# Nanobody changes at a helical site on a Nocardia PE domain-containing protein

The target is a PE domain-containing protein from Nocardia, possibly a single domain of it. Its binding site is a helical surface rich in both acidic and basic side chains.

Target sequence: MPDNRHEPILPIPADLYRQTGRLYDRIIEFRDELNRIRSGHFDLADSPQSLAVDDLGEPIRPIDANSAALDALDKAEDQLGQVERAVDEARRFSGRLKLTDQADQQREGRLARQRRTERTR

Starting nanobody (VHH): EVQLVESGGGLVQPGGSLRLSCAASGFDFRAYAMAWFRQAPGKEREGVSGIRTHNGKTYYADSVKGRFTISSDNAKNTVYLQMNSLRPEDTAVYYCARVYSLFGLSTGYSTSSYWGKGTLVTVSS

All structures and outcomes are computed from predicted interfaces, and none is measured. Residues are numbered sequentially along each chain, without an antibody numbering scheme.

In the starting model, binder Arg30 in CDR1 forms salt bridges with target Asp43 and Asp46, and CDR2 meets target Arg38, Phe42 and Asp74. In CDR3, binder Tyr100 hydrogen-bonds to target Asp32, while binder Tyr109 rests against target Arg85 and Asp88. Each design changes the best binder so far, called the parent sequence, and is compared with it.

## Arg30Thr/Asn55Asp/Ser101Thr/Tyr109Phe

These four changes are expected to hurt greatly and are discarded. No reliable bound arrangement emerges, so the new contacts are unknown. A threonine at binder position 30 cannot replace the salt bridges to target Asp43 and Asp46, which is one plausible cost.

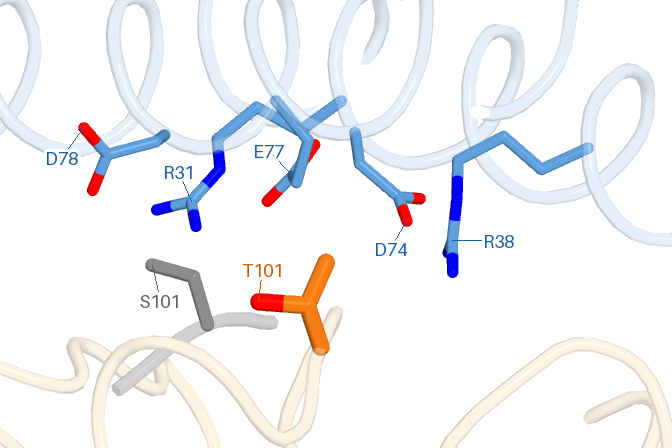
Ser101Thr, with the old side chain in gray, the new one in orange, and target Arg31, Arg38, Asp74, Glu77 and Asp78 in blue. Here and below, any dashes link polar atoms that lie close in one sampled model; the discussion ignores those that don't recur across predictions.

## Ala31Val/Ser101Asp

The Ala31Val/Ser101Asp design is predicted to bind more tightly and becomes the parent sequence. In CDR1, Val31 keeps alanine's backbone hydrogen bond to target Arg38 and adds packing against target Asn35, Arg38, Ser39 and Phe42. In CDR3, Asp101 trades serine's hydrogen bond to target Asp78 for salt bridges with target Arg31 and Arg85. Together these gains appear to outweigh the new carboxylate's closeness to target Glu77 and a lost hydrogen bond from binder His54 to target Arg38.

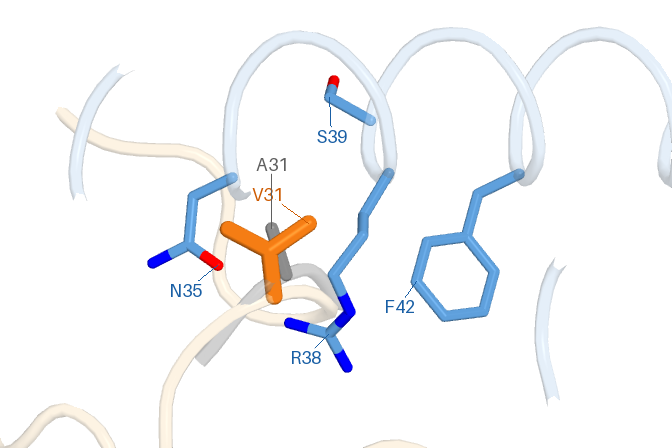
Ala31Val beside target Asn35, Arg38, Ser39 and Phe42.

## Ser106Ala/Thr111Arg/Ser112Asn

These three CDR3 changes are expected to help and are carried forward. Where Thr111 simply lies against target Glu84, the longer Arg111 reaches target Tyr24 and pairs with target Asp88, despite the nearby positive charge of target Arg91. Asn112 turns an unengaged position into one that hydrogen-bonds to target Tyr24 and Glu84 and touches target Ile28. Binder position 106 makes no lasting contact either way, so the gain probably comes from the other two.

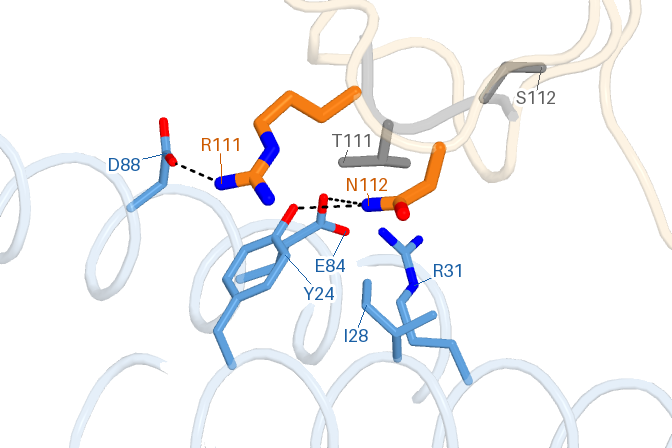
Thr111Arg/Ser112Asn with target Tyr24, Ile28, Arg31, Glu84 and Asp88.

## Tyr32Ile/Tyr109His

With Tyr32Ile/Tyr109His, the nanobody is predicted to bind far more weakly, and the parent sequence stays. The complex cannot be modelled with confidence. In the parent sequence, Tyr32 only grazes the target, whereas Tyr109 hydrogen-bonds to target Tyr24 and Glu84 and covers target Arg85 and Asp88. The smaller histidine may fail to span that patch.

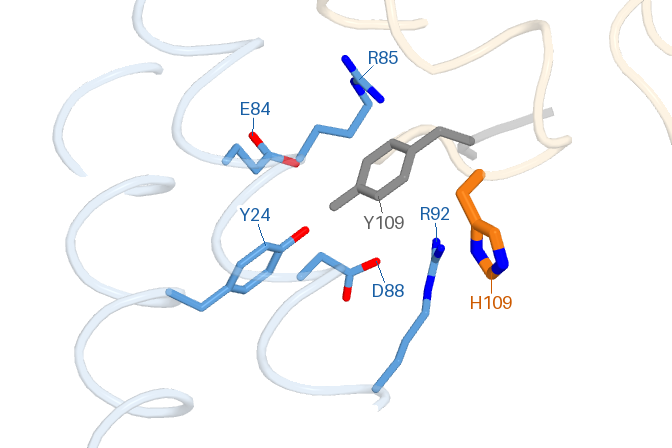
Tyr109His with target Tyr24, Glu84, Arg85, Asp88 and Arg92.

## Tyr100Ser/Arg111Leu

Tyr100Ser/Arg111Leu is expected to hurt considerably and is dropped. Ser100 still touches target Arg31 but loses the hydrogen bond to target Asp32. Leu111 lies against target Tyr24, Glu84, Arg85 and Asp88 but cannot form arginine's salt bridge, and binder Asp101 also loses its bridge to target Arg31. The extra packing and new polar contacts elsewhere apparently do not compensate.

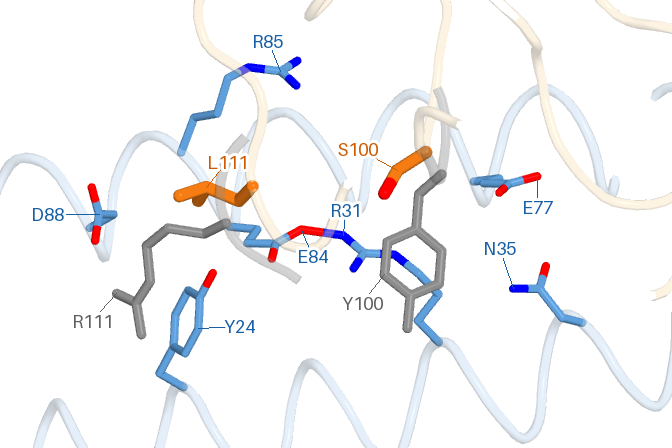
Tyr100Ser/Arg111Leu among target Tyr24, Arg31, Asn35, Glu77, Glu84, Arg85 and Asp88.

## Asn55Asp/Val99Gly/Gly104Ser/Ser113Val

Tighter binding is predicted for this design, which becomes the parent sequence. In CDR3, Ser104 supplies a hydrogen bond to target Arg85, which glycine only brushes. Binder Phe103 settles against the same arginine, and the backbone of binder Val31 gains a hydrogen bond to target Asn35.

Binder positions 99 and 113 have no persistent target contact before or after, so any contribution is probably indirect, perhaps through loop shape. Some effects look unfavorable: in CDR2, Asp55 sits near the like charge of target Asp74, and Arg52 loses its salt bridge to target Asp78. No single change can be credited.

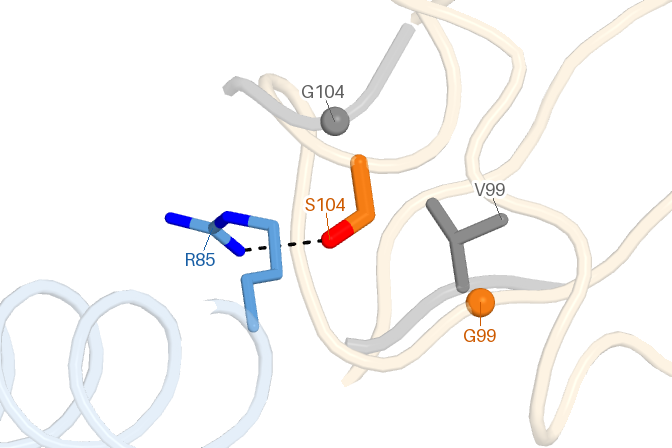
Gly104Ser and Val99Gly with target Arg85.

## Tyr100Phe/Tyr109Ser

This pair is expected to hurt and is not kept. Phe100 retains the packing against target Ile28 and Arg31 but lacks the hydroxyl that bonds to target Asp32. Ser109 gives up all of tyrosine's steady contacts, including hydrogen bonds to target Tyr24, Glu84 and Asp88. Binder Ser104, Arg111 and Asn112 also lose polar contacts, suggesting that one or both tyrosines help position the loop.

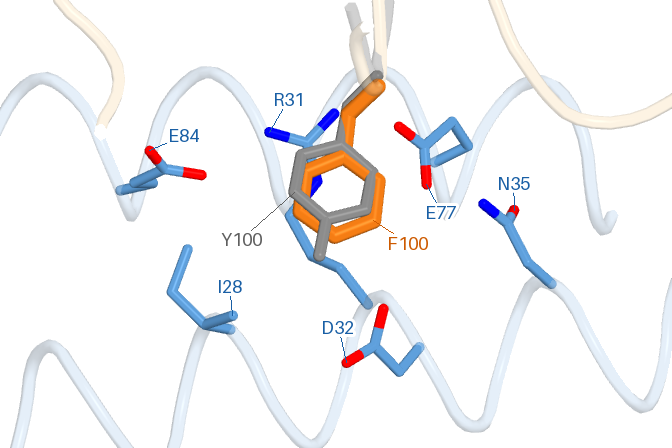
Tyr100Phe with target Ile28, Arg31, Asp32, Asn35, Glu77 and Glu84.

## Asp101Ser/Arg111Gly/Asn112Ser/Val113Thr

The resulting design is predicted to bind much more weakly, leaving the parent sequence in place. Ser101 offers a hydrogen bond to target Arg31 in place of salt bridges to target Arg31 and Arg85. Gly111 bonds to target Glu84 through its backbone but has no side chain for target Tyr24 or Asp88. Ser112 loses asparagine's hydrogen bonds, and position 113 remains unengaged. The loss of charge pairing and reach in CDR3 likely explains the decline.

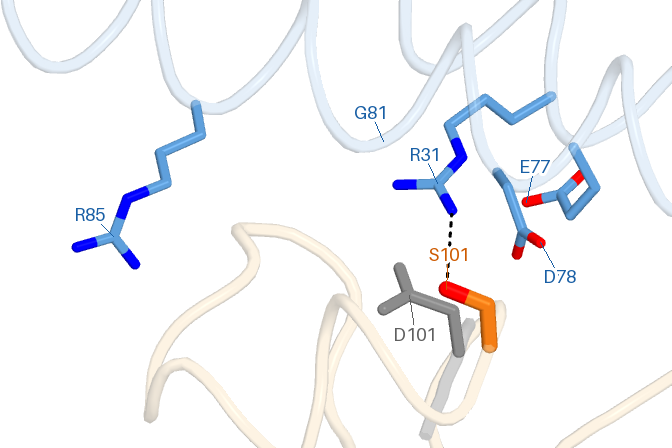
Asp101Ser near target Arg31, Glu77, Asp78, Gly81 and Arg85.

## Asp28Glu/Tyr32Phe/Tyr100Lys

Together these changes are expected to hurt substantially, and none is retained. In CDR1, Glu28 loses aspartate's hydrogen bond to target Ser39 and approaches the like-charged target Asp43. Binder Phe32, like the tyrosine before it, stays at the margin. Lys100 forms a salt bridge with target Asp32 but no longer contacts target Ile28, so an added charge pair does not ensure a better prediction.

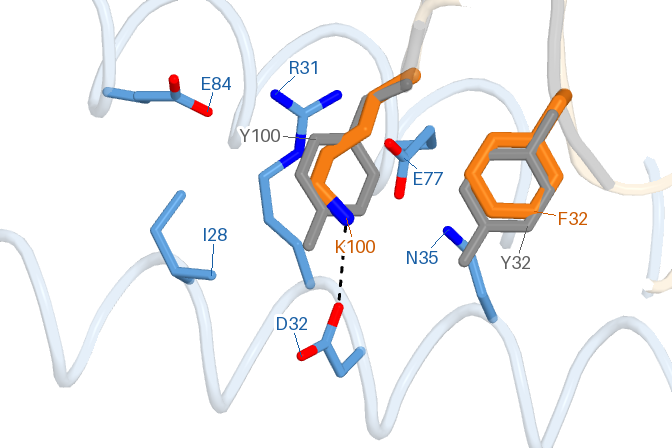
Tyr100Lys and Tyr32Phe with target Ile28, Arg31, Asp32, Asn35, Glu77 and Glu84.

## Arg30Glu/His54Asn/Tyr100Arg/Ser104Gln

Far weaker binding is predicted, and the design is set aside. Its placement on the target is uncertain, so only the old contacts offer clues. Glu30 would face the acidic target Asp43 and Asp46, and Arg100 would lie beside target Arg31, both potentially repulsive. The other changes may disturb hydrogen bonds to target Asp74 and Arg85.

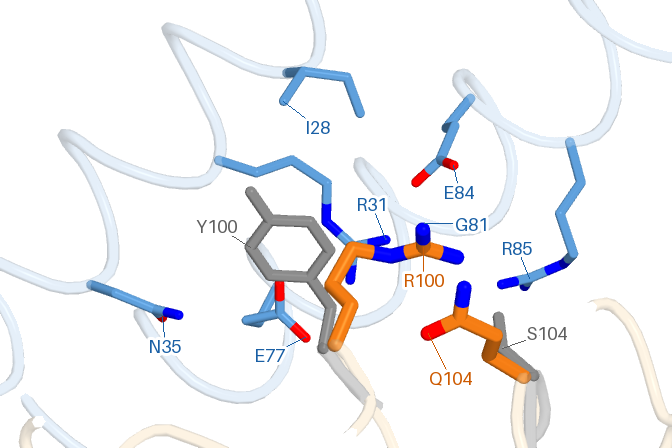
Tyr100Arg and Ser104Gln laid onto the parent sequence's pose, with target Ile28, Arg31, Asn35, Glu77, Gly81, Glu84 and Arg85.

## Val31Ile/Tyr32Trp/His54Ala

This combination is expected to hurt markedly and is not adopted. Ile31 keeps much of valine's packing but loses contact with target Ser39 and the backbone bond to target Asn35. Trp32 hardly reaches the target despite its size. Ala54 removes histidine's contact with target Phe42 and its hydrogen bond to target Asp74, plausibly a large part of the cost.

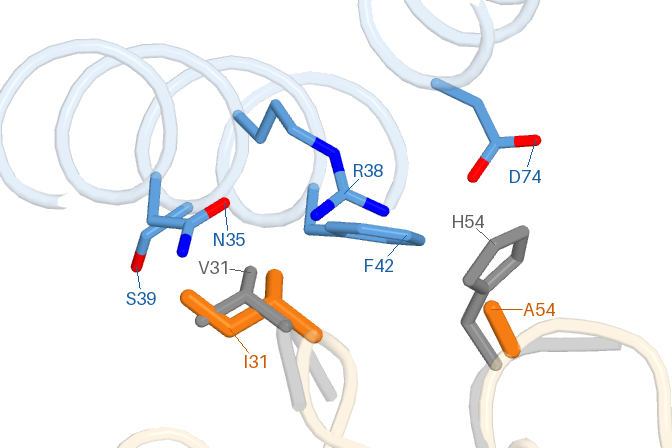
Val31Ile and His54Ala beside target Asn35, Arg38, Ser39, Phe42 and Asp74.

## Arg30Gly/Val31Asp/Asp101Ser/Arg111Thr

The parent sequence stays, as this design is predicted to bind far more weakly. No dependable model of the complex results. The changes remove the binder side chains that form salt bridges at positions 30, 101 and 111, and put a charge where Val31 meets target Phe42. Any of these could contribute.

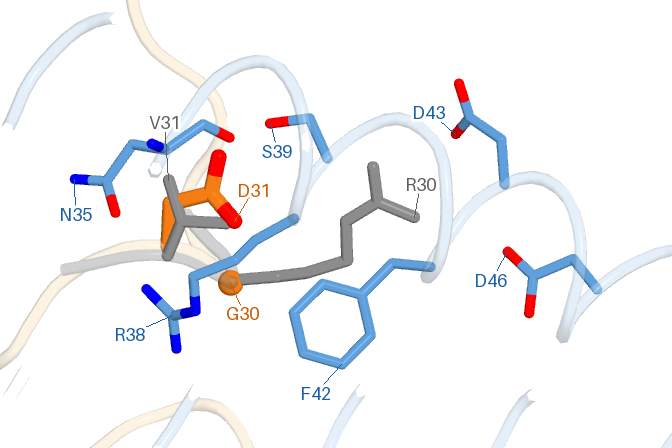
Val31Asp and Arg30Gly laid onto the parent sequence's pose, with target Asn35, Arg38, Ser39, Phe42, Asp43 and Asp46.

## Tyr100Leu/Asn112Asp

Tyr100Leu/Asn112Asp is expected to hurt greatly and is discarded. Leu100 touches target Arg31 but loses tyrosine's contacts with target Ile28 and Asp32. Asp112 no longer bonds to target Tyr24 or Glu84, perhaps because a carboxylate lacks asparagine's hydrogen-bond donor and is repelled by the glutamate.

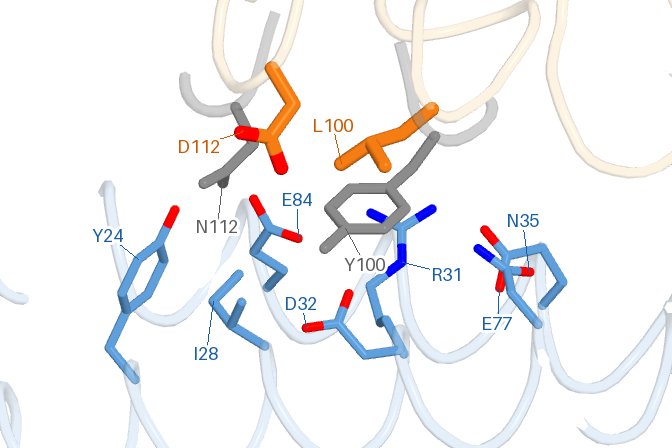
Tyr100Leu/Asn112Asp with target Tyr24, Ile28, Arg31, Asp32, Asn35, Glu77 and Glu84.

## Val31Asn/Asp101Ser/Ser104Gly/Arg111Thr

With these four changes, predicted binding is much weaker, so they are dropped. The modelled complex is too uncertain to assign new contacts. Likely costs include the nonpolar packing of binder Val31, the bonds from binder Asp101 and Ser104 to target Arg85, and the bridge from binder Arg111 to target Asp88.

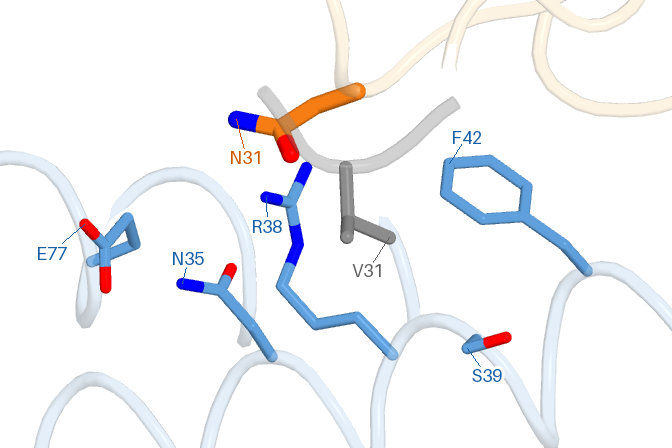
Val31Asn near target Asn35, Arg38, Ser39, Phe42 and Glu77.

## Arg30Pro/Asp101Phe/Phe103Arg/Tyr109Pro

This set is expected to hurt severely and is not carried forward. It yields no trustworthy binding geometry. The prolines replace two well-connected side chains and may distort their loops. Phe101 removes an acidic partner of target Arg85, while Arg103 would bring a positive charge beside that arginine.

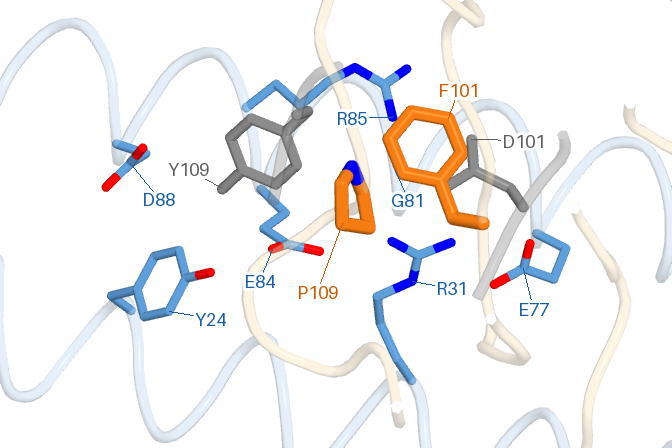
Asp101Phe and Tyr109Pro laid onto the parent sequence's pose, with target Tyr24, Arg31, Glu77, Gly81, Glu84, Arg85 and Asp88.

## Tyr100Glu/Arg111Tyr

The Tyr100Glu/Arg111Tyr design is predicted to bind far more weakly and does not replace the parent sequence. Glu100 exchanges a hydrogen bond to target Asp32 for probable repulsion from target Asp32 and Glu77. Tyr111 preserves contact with target Tyr24 but not the salt bridge to target Asp88, and binder Asn112 loses its bond to target Tyr24.

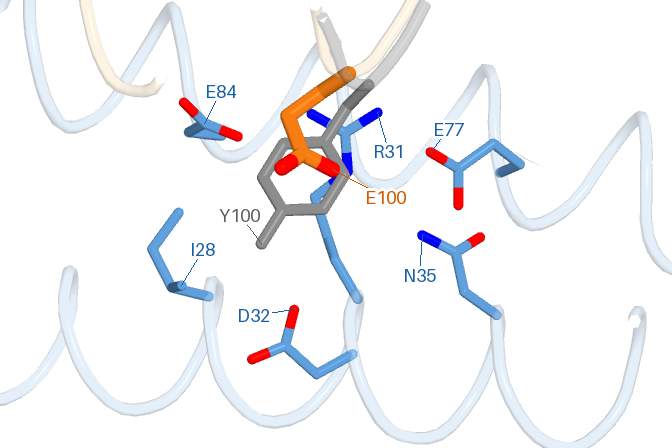
Tyr100Glu with target Ile28, Arg31, Asp32, Asn35, Glu77 and Glu84.

## The final design and what the target favors

The best design carries Ala31Val/Asn55Asp/Val99Gly/Ser101Asp/Gly104Ser/Ser106Ala/Thr111Arg/Ser112Asn/Ser113Val. It is predicted to bind far more tightly than the starting nanobody, and its interface is modelled with confidence.

Final sequence: EVQLVESGGGLVQPGGSLRLSCAASGFDFRVYAMAWFRQAPGKEREGVSGIRTHDGKTYYADSVKGRFTISSDNAKNTVYLQMNSLRPEDTAVYYCARGYDLFSLATGYSRNVYWGKGTLVTVSS

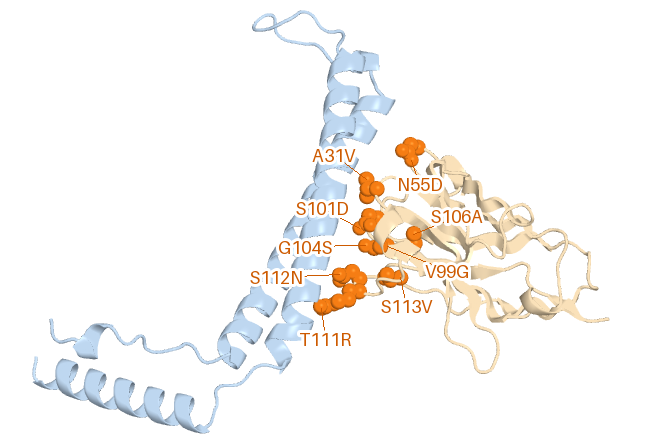
The final complex, with the target in pale blue, the binder in pale orange and the side chains that differ from the start as orange spheres.

Because every design combines changes, preferences at single positions are inferences. In CDR1 and CDR2, the predictions favor a basic Arg30 for target Asp43 and Asp46, a compact nonpolar Val31 near target Phe42, and His54 spanning target Phe42 and Asp74.

In CDR3, they favor an acidic Asp101 between target Arg31 and Arg85, a small hydrogen-bonding Ser104 beside target Arg85, a basic Arg111 for target Asp88, and the neutral amide of Asn112 for target Tyr24 and Glu84. Tyrosines at binder positions 100 and 109 combine ring packing with hydrogen bonds to acidic target residues, and every design replacing either fares worse. The predictions disfavor losing these rings, removing the charges at binder positions 30, 101 and 111, or placing an acid at binder position 30, 100 or 112, where the target already presents one.